Designing a minibinder against a DUF1016 N-terminal domain

A tyrosine stands out on the helical face of this target, a DUF1016 N-terminal domain-containing protein from Bacteroidales. Its ring lies among hydrophobic side chains, with a histidine and several acidic residues nearby. Every structure and binding outcome here is computed, and none is measured.

Target sequence: MTDITQIQKPEYDAILRQAVAVIDRTRAMVATTICSAIGTAHWKIGKLLHDRKVESKHGSGVINRLSYDLTHRYPQMGVSPRNLWDMKKFYERFCDSEPKLRQTVAVFPWGHILTLMRKFGKDDNAILYYAQEIKKVVADEVEAFGKELPTSF

Starting binder: RRRRVLIRVEDGDRRIVFSIVLMEFDDGTIFAVVLIFIDGRLVAVQLVPAKRGPDGDDVAFEVRFNGNVLRVRVPDDDDSPRVTAEFERRR

Predicted starting complex, target first:
């Protein structure tokens, strides 16, 4: 009758779903790690520009030249002059903030930080609160990755 | 309050899925947390500010991805009206 490889369809489907979920979660973790690394790059570039006093010592010519050179090396990085200035302002906005906020924003996705800064300005408590809530939602949705997609639109 | 929206777009042989969580806070702030999957692989996570429509009966936002724009409207009513989404390719 049945050899060791015979399995009922519902049990096999459960195994398949779990294997897919493991693979999808792993892929989502890789993507999330890459996003955090990119956020760290924006923080570090901002710190570099701040420490070298680019705005006060060298003027906007350095930013334009740097943008030109970096764009030629990394065309997809989004290193326009405006983005480079925003990285400097991003670092300067948070470099003296409380350690928890500083650590949170330094690895938070760049576009998210710009959105929060635009909305809440200098309200450190609001920015920390919303950043933490958004992080929870992302974690919940990444964990849900691989579950059956909702059928409603 | 949080609402989940799933939008599937076919782009040639690729299937793009936008998994969206609308986060509405007590102060009226609304964010869309957007997870973008291509062929089942998570490729981006975006935070997009959202706004209520002029009539107050839906929430609207735009997702910009790879030069494309997805315009989304989510009805405020939970009686199962379809989410309206318009995918616009840009160059």
């Amino acid at each position: 009758m049945t050899d060791i490889t015979q399995i009922q369809k519902p049990e096999y489907d459960a195994i398949l779903r779990q294997a897919v979920a493991v693979i999808d979660r792993t892929r989502a973790m890789v993507a999330t790690t890459i996003c955090s690394a990119i956020g760290t790059a924006h923080w570090k570039i901002g710190k570099l520009l701040h420490d070298r006093k680019v705005e006060s010592k060298h003027g906007s010519g350095v930013i334009n030249r740097l943008s030109y050179d970096l764009t030629h090396r990394y065309p997809q990085m989004g290193v326009s002059p405006r983005n480079l200035w925003d990285m400097k302002k991003f670092y300067e906005r948070f470099c003296d903030s409380e350690p928890k906020l500083r650590q949170t924003v330094a690895v938070f996705p760049w576009g998210h930080i710009l959105t929060l800064m635009r909305k809440f300005g200098k309200d450190d408590n609001a920015i920390l609160y919303y950043a933490q809530e958004i992080k929870k939602v992302v974690a919940d949705e990444v964990e849900a990755f691989g579950k059956e997609l909702p059928t409603s639109f | 309050r949080r609402r989940r929206v799933l939008i599937r777009v076919e782009d040639g042989d690729r299937r793009i899925v936008f998994s969206i969580v609308l986060m509405e806070f007590d102060d009226g702030t609304i964010f869309a947390v957007v997870l973008i999957f291509i062929d089942g692989r998570l490729v981006a996570v975006q935070l997009v500010p959202a706004k209520r429509g002029p009539d107050g009966d839906d929430v609207a936002f735009e997702v910009r991805f790879n030069g494309n724009v997805l315009r989304v409207r989510v009805p405020d009513d939970d009686d199962s009206p379809r989410v309206t989404a318009e995918f616009e390719r840009r160059r």

The 91-residue binder lays four strands against the target's helices. Below, residues numbered above 100 are the target's and the rest are the binder's. Each step modifies the working design, meaning the best so far, and is compared with it.

Step 1. Together, L35K, R41A and P49K weaken the predicted association. Leu35 on strand 3 packs against Glu141 and Val142, Pro49 on strand 4 rests on Thr115, and Arg41 has no lasting contact. The variant cannot be placed reliably. Putting charges at two packing positions may be the cost, and the changes are dropped.

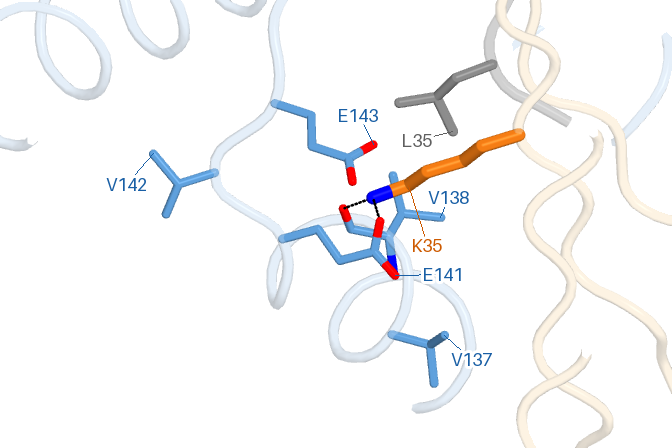
L35K near target Glu141 and Val142, with the old side chain gray, the new one orange and target residues blue. The close-ups each come from a single predicted structure, whose polar contacts are dashed; the text follows the consensus of the predictions, so the two can differ.

Step 2. The R8M, D39E and L47E variant is modelled as a weaker binder. Of the three original residues, only Leu47 on strand 4 engages the target, nestling among His112, Thr115, Leu116 and Ile134. A carboxylate probably suits this largely nonpolar pocket poorly, though no dependable complex emerges to show it.

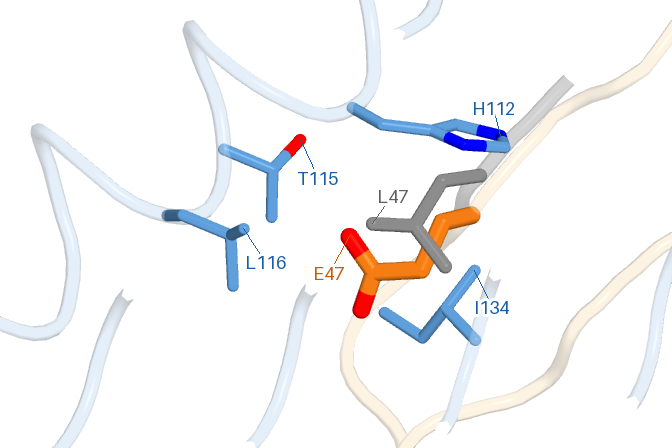
L47E with target His112, Thr115, Leu116 and Ile134.

Step 3. For R2A with G40A, the predicted binding outlook is negative. Arg2 on strand 1 lies against Val137, which alanine may be too short to reach. Gly40 has no regular partner but could give its loop useful flexibility. The variant's placement is uncertain, so either change could be responsible.

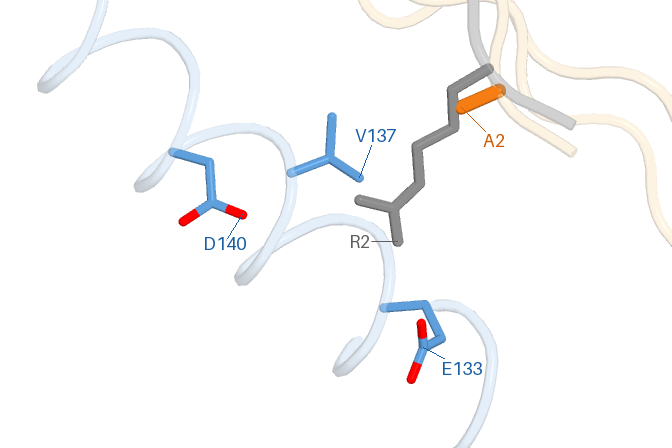
R2A beside target Glu133, Val137 and Asp140.

Step 4. The binder bearing R8W, M23I and R82L is predicted to underperform the working design. Met23 on strand 2 spans Glu133, Ile134 and Val137, while neither arginine holds on to the target. No clear binding mode results, and the effect of shortening residue 23 cannot be separated from that of the two hydrophobic replacements.

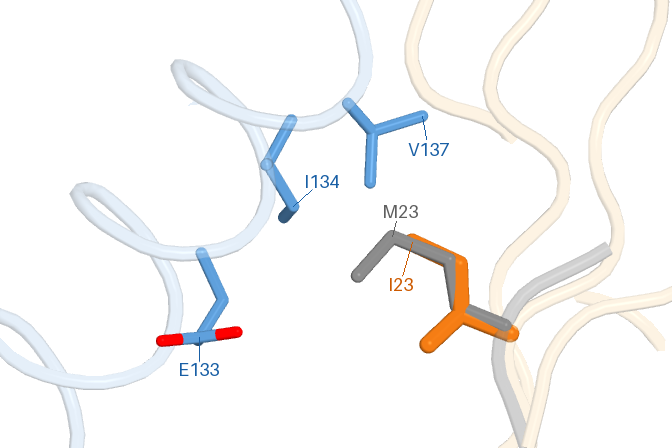
M23I facing target Glu133, Ile134 and Val137.

Step 5. Pairing F25Y with L47E weakens the computed interaction. Phe25 on strand 2 packs against Tyr129, Tyr130 and Glu133, and tyrosine adds only a hydroxyl. Both variants containing Glu47 lack a reliable placement, which casts suspicion on that charge without clearing Tyr25.

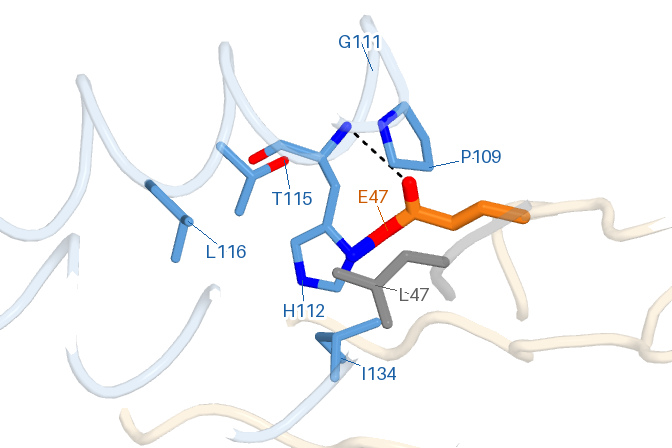
L47E amid target Pro109, His112, Thr115, Leu116 and Ile134.

Step 6. I7V and M23I leave the predicted association about the same. Residue 7 stays out of the interface. The binder shifts, and Ile23 keeps Val137 but loses Glu133 and Ile134. Isoleucine is thus tolerable here, suggesting that step 4 owes its result to the other changes or their combination. The starting binder remains the working design.

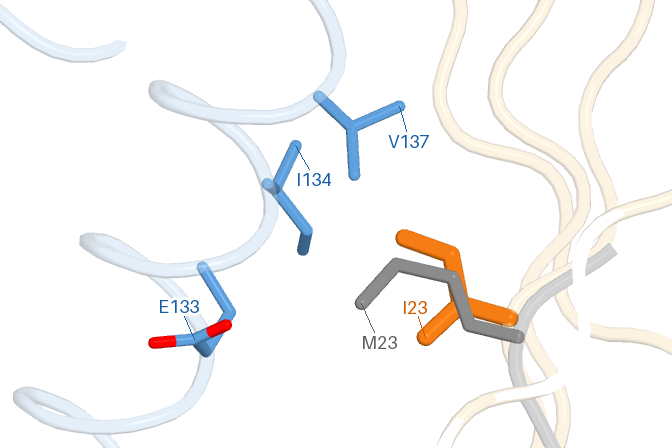
M23I alongside target Glu133, Ile134 and Val137.

Step 7. In modelling, the V33M, L47I and V83A variant looks like a weaker binder. Val33 on strand 3 touches Val137, Leu47 fills its pocket, and Val83 makes no sustained contact. All three changes stay nonpolar, yet the variant finds no convincing position. Side-chain shape may matter, but the contacts do not identify a cause.

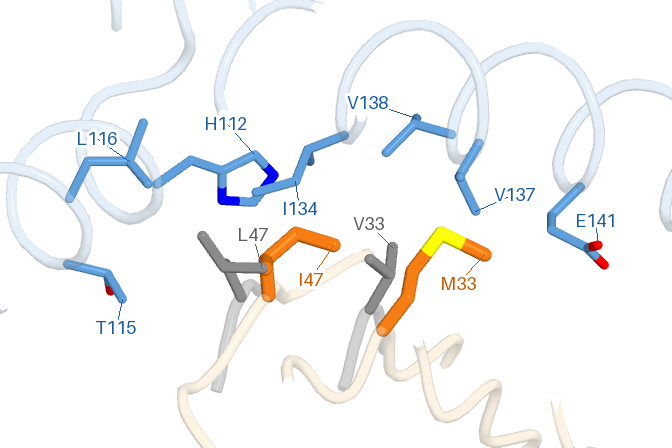
L47I and V33M near target His112, Leu116, Ile134 and Val137.

Step 8. With S19R, F31L and V33L, the predicted outlook is positive. On strand 2, Ser19 only grazes Glu141, whereas Arg19 forms salt bridges with Glu141 and Glu148 and lies against Phe145. Leu33 extends valine's contact with Val137 to Ile134 and Val138. On strand 3, Leu31 keeps Thr115 but gives up phenylalanine's contacts with Leu116, Phe120 and Tyr130. The binder shifts, bringing Phe25 onto Lys119 and Phe120 and pairing Asp27 with Lys119. Charge pairing and fuller packing at 33 plausibly outweigh the losses. All three changes enter the working design.

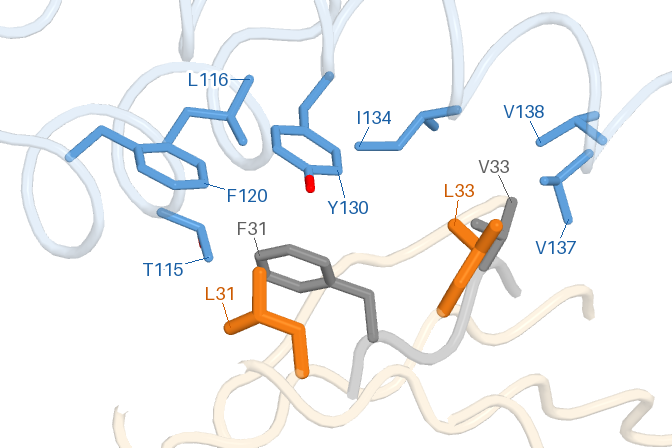
F31L and V33L with target Thr115, Phe120, Tyr130, Ile134, Val137 and Val138.

Step 9. The binder carrying F25R and G40N is predicted to outperform the working design. Phe25 packs on Lys119, Phe120 and Tyr130. Arg25 instead runs along Ala126, Tyr129 and Tyr130, makes a backbone hydrogen bond with Tyr130 and forms a salt bridge with Asp123. Its long stem and charged tip seem suited to aromatic rings bordered by an acid. Asn40 settles on Phe145 and Leu149, which glycine only brushes. As the binder moves, Arg2 pairs with Asp140 and Met23 gains a backbone hydrogen bond with Tyr130, while Asp27 loses Lys119. Both changes are kept.

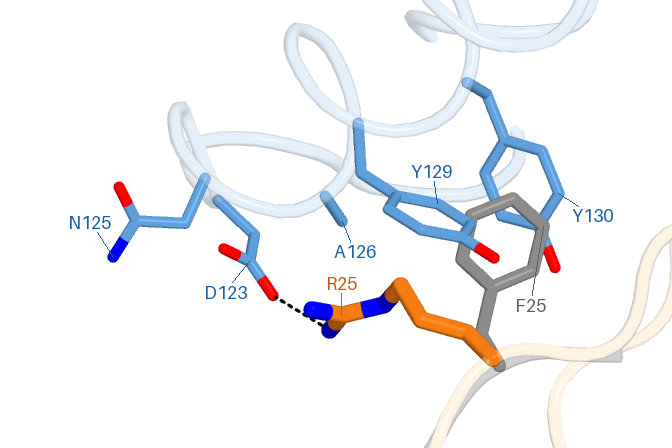
F25R near target Asp123, Ala126, Tyr129 and Tyr130, with the old binder laid onto the new pose.

Step 10. R1W with L33D greatly weakens the modelled interaction. Residue 1 loses only a glancing contact with Tyr129. Asp33 hydrogen-bonds to His112 but abandons leucine's packing on Ile134 and Val137, and the Arg25 salt bridge to Asp123 disappears. A charge facing this hydrophobic patch is the likelier problem.

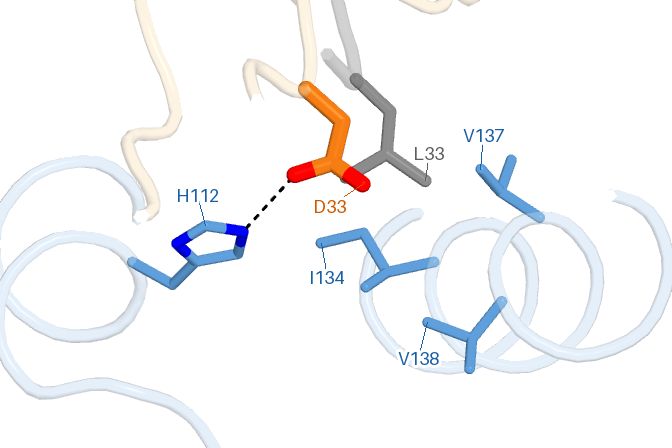
L33D among target His112, Ile134, Val137 and Val138.

Step 11. T29S, L31I and N40I make little difference to the predicted association. On strand 3, Ser29 preserves threonine's packing on Phe120 and its hydrogen bonds with Tyr130. Ile31 keeps Phe120 and Tyr130, where Leu31 now sits, and adds Lys119. Ile40 holds Leu149 and trades Phe145 for Phe153. The exchanges appear roughly equivalent, and none is adopted.

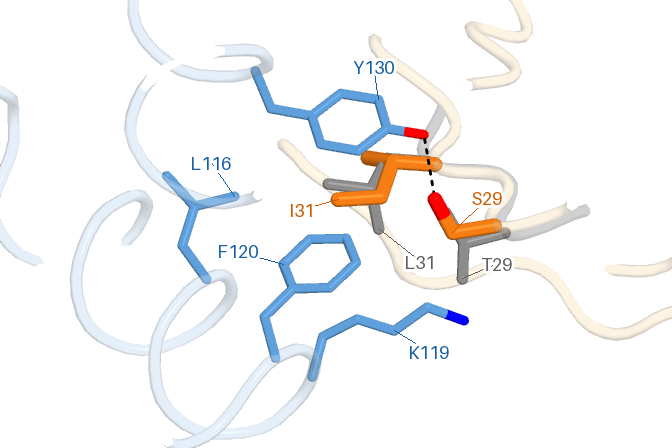
L31I and T29S beside target Lys119, Phe120 and Tyr130.

Step 12. The R4P and L31W variant is modelled as a much weaker binder. Proline removes the Arg4 salt bridge to Glu141 and may distort strand 1. Tryptophan may overcrowd the space Leu31 occupies against Phe120 and Tyr130. Without a trustworthy complex, both explanations remain open.

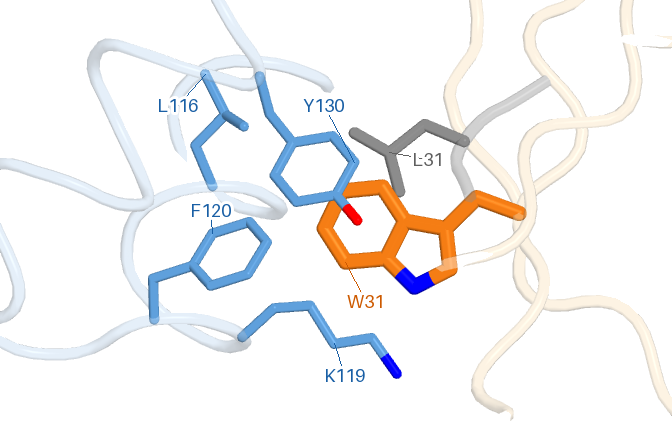
L31W near target Leu116, Lys119, Phe120 and Tyr130.

Step 13. For R19W, M23V and L35Y, the predicted outlook is strongly negative. Tryptophan cannot reproduce the Arg19 salt bridges, valine has less reach than Met23, and tyrosine adds bulk where Leu35 meets Glu141. Two large rings by the same helix may crowd it, although the variant's position is too uncertain to tell.

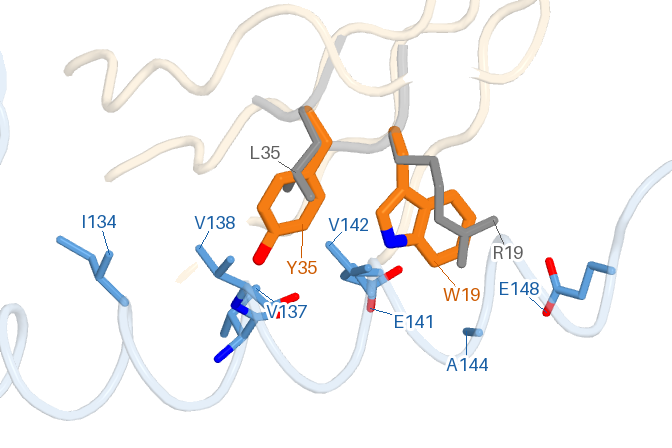
R19W and L35Y near target Glu141, Val142 and Glu148, with the variant laid onto the earlier design's pose.

Step 14. The binder with R19T, T29I and L47P is expected to perform like the working design. Thr19 touches Glu141 but forms neither salt bridge. Ile29 retains Phe120 and the backbone hydrogen bond with Tyr130. Pro47 keeps His112, Thr115 and Ile134, losing Leu116 and a backbone hydrogen bond with Thr115. Arg25 also releases Asp123, while Val45 gains packing on His112 and Val138. The contacts do not fully explain the even result, but these salt bridges are apparently dispensable in this combination. The working design stands.

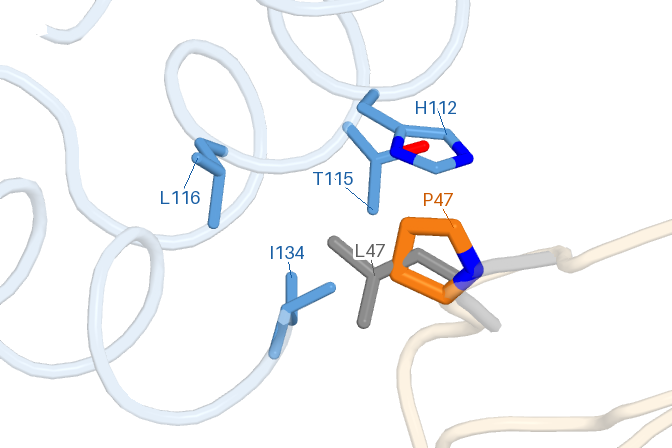
L47P with target His112, Thr115, Leu116 and Ile134.

Step 15. R25Y, N40L and L47A sharply weaken the computed interaction. Tyr25 retains only Tyr130 from arginine's network. Ala47 keeps His112 and the backbone bond with Thr115 but no longer reaches Leu116 or Ile134. Leu40 preserves asparagine's contacts. The binder shifts, and Met23 loses Tyr130 and Glu133. Thinner packing at both 25 and 47 probably contributes.

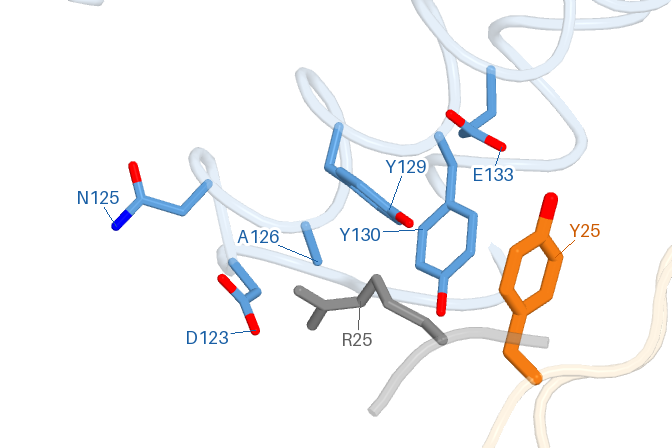
R25Y near target Asp123, Ala126, Tyr129 and Tyr130.

Step 16. V45T, Q46V and R82S greatly strengthen the predicted association. On strand 4, Val45 only skims His112 and Val138, whereas the similarly sized Thr45 hydrogen-bonds to His112. Residue 46 remains marginal to His112, and residue 82 stays out of contact. A close approach between the like charges of Asp27 and Asp123 also disappears. The new bond and reduced repulsion may both help, though no change is tested alone. All three are kept.

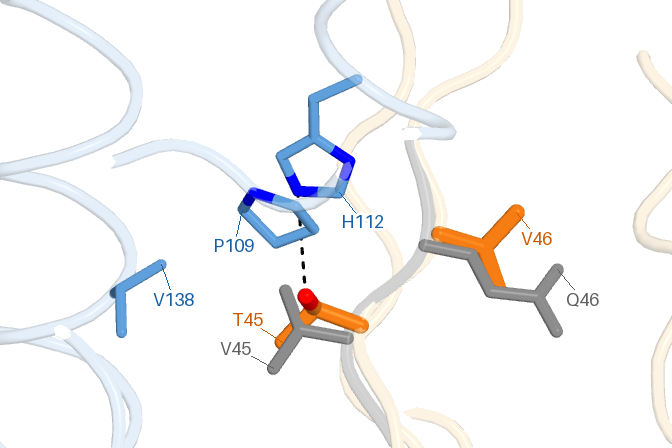
V45T and Q46V beside target Pro109, His112 and Val138.

The best design overall comes from step 16 and carries S19R, F25R, F31L, V33L, G40N, V45T, Q46V and R82S. It is predicted to bind far better than the start, with a confidently modelled interface.

Final binder: RRRRVLIRVEDGDRRIVFRIVLMERDDGTILALVLIFIDNRLVATVLVPAKRGPDGDDVAFEVRFNGNVLRVRVPDDDDSPSVTAEFERRR

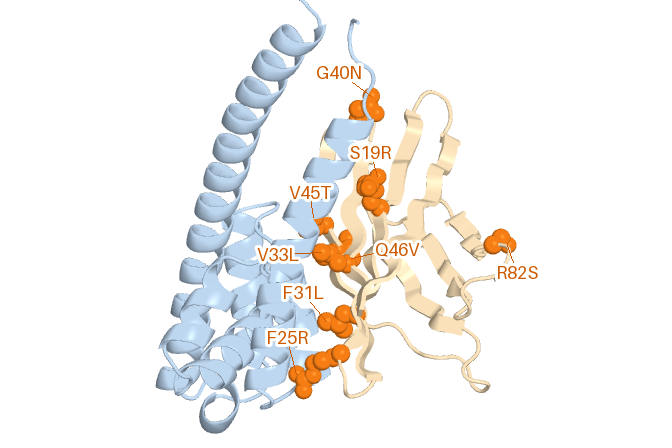
The final complex, with the target pale blue, the binder pale orange and side chains that differ from the start shown as orange spheres.

For this target, the predictions favor a nonpolar center with charged edges. Met23, Leu31, Leu33 and Leu47 cover the patch formed by Leu116, Phe120, Tyr130, Ile134 and Val137. Around it, arginines at 2, 4, 19 and 25 meet acidic side chains, and Thr45 offers His112 a hydroxyl. Positions 29 and 40 accept polar or aliphatic residues. The predictions argue against acids at 33 and 47, alanine at 47, tyrosine at 25, proline at 4, tryptophan at 19 or 31, and lysine or tyrosine at 35. Since all of these are tested alongside other changes, each preference remains an inference.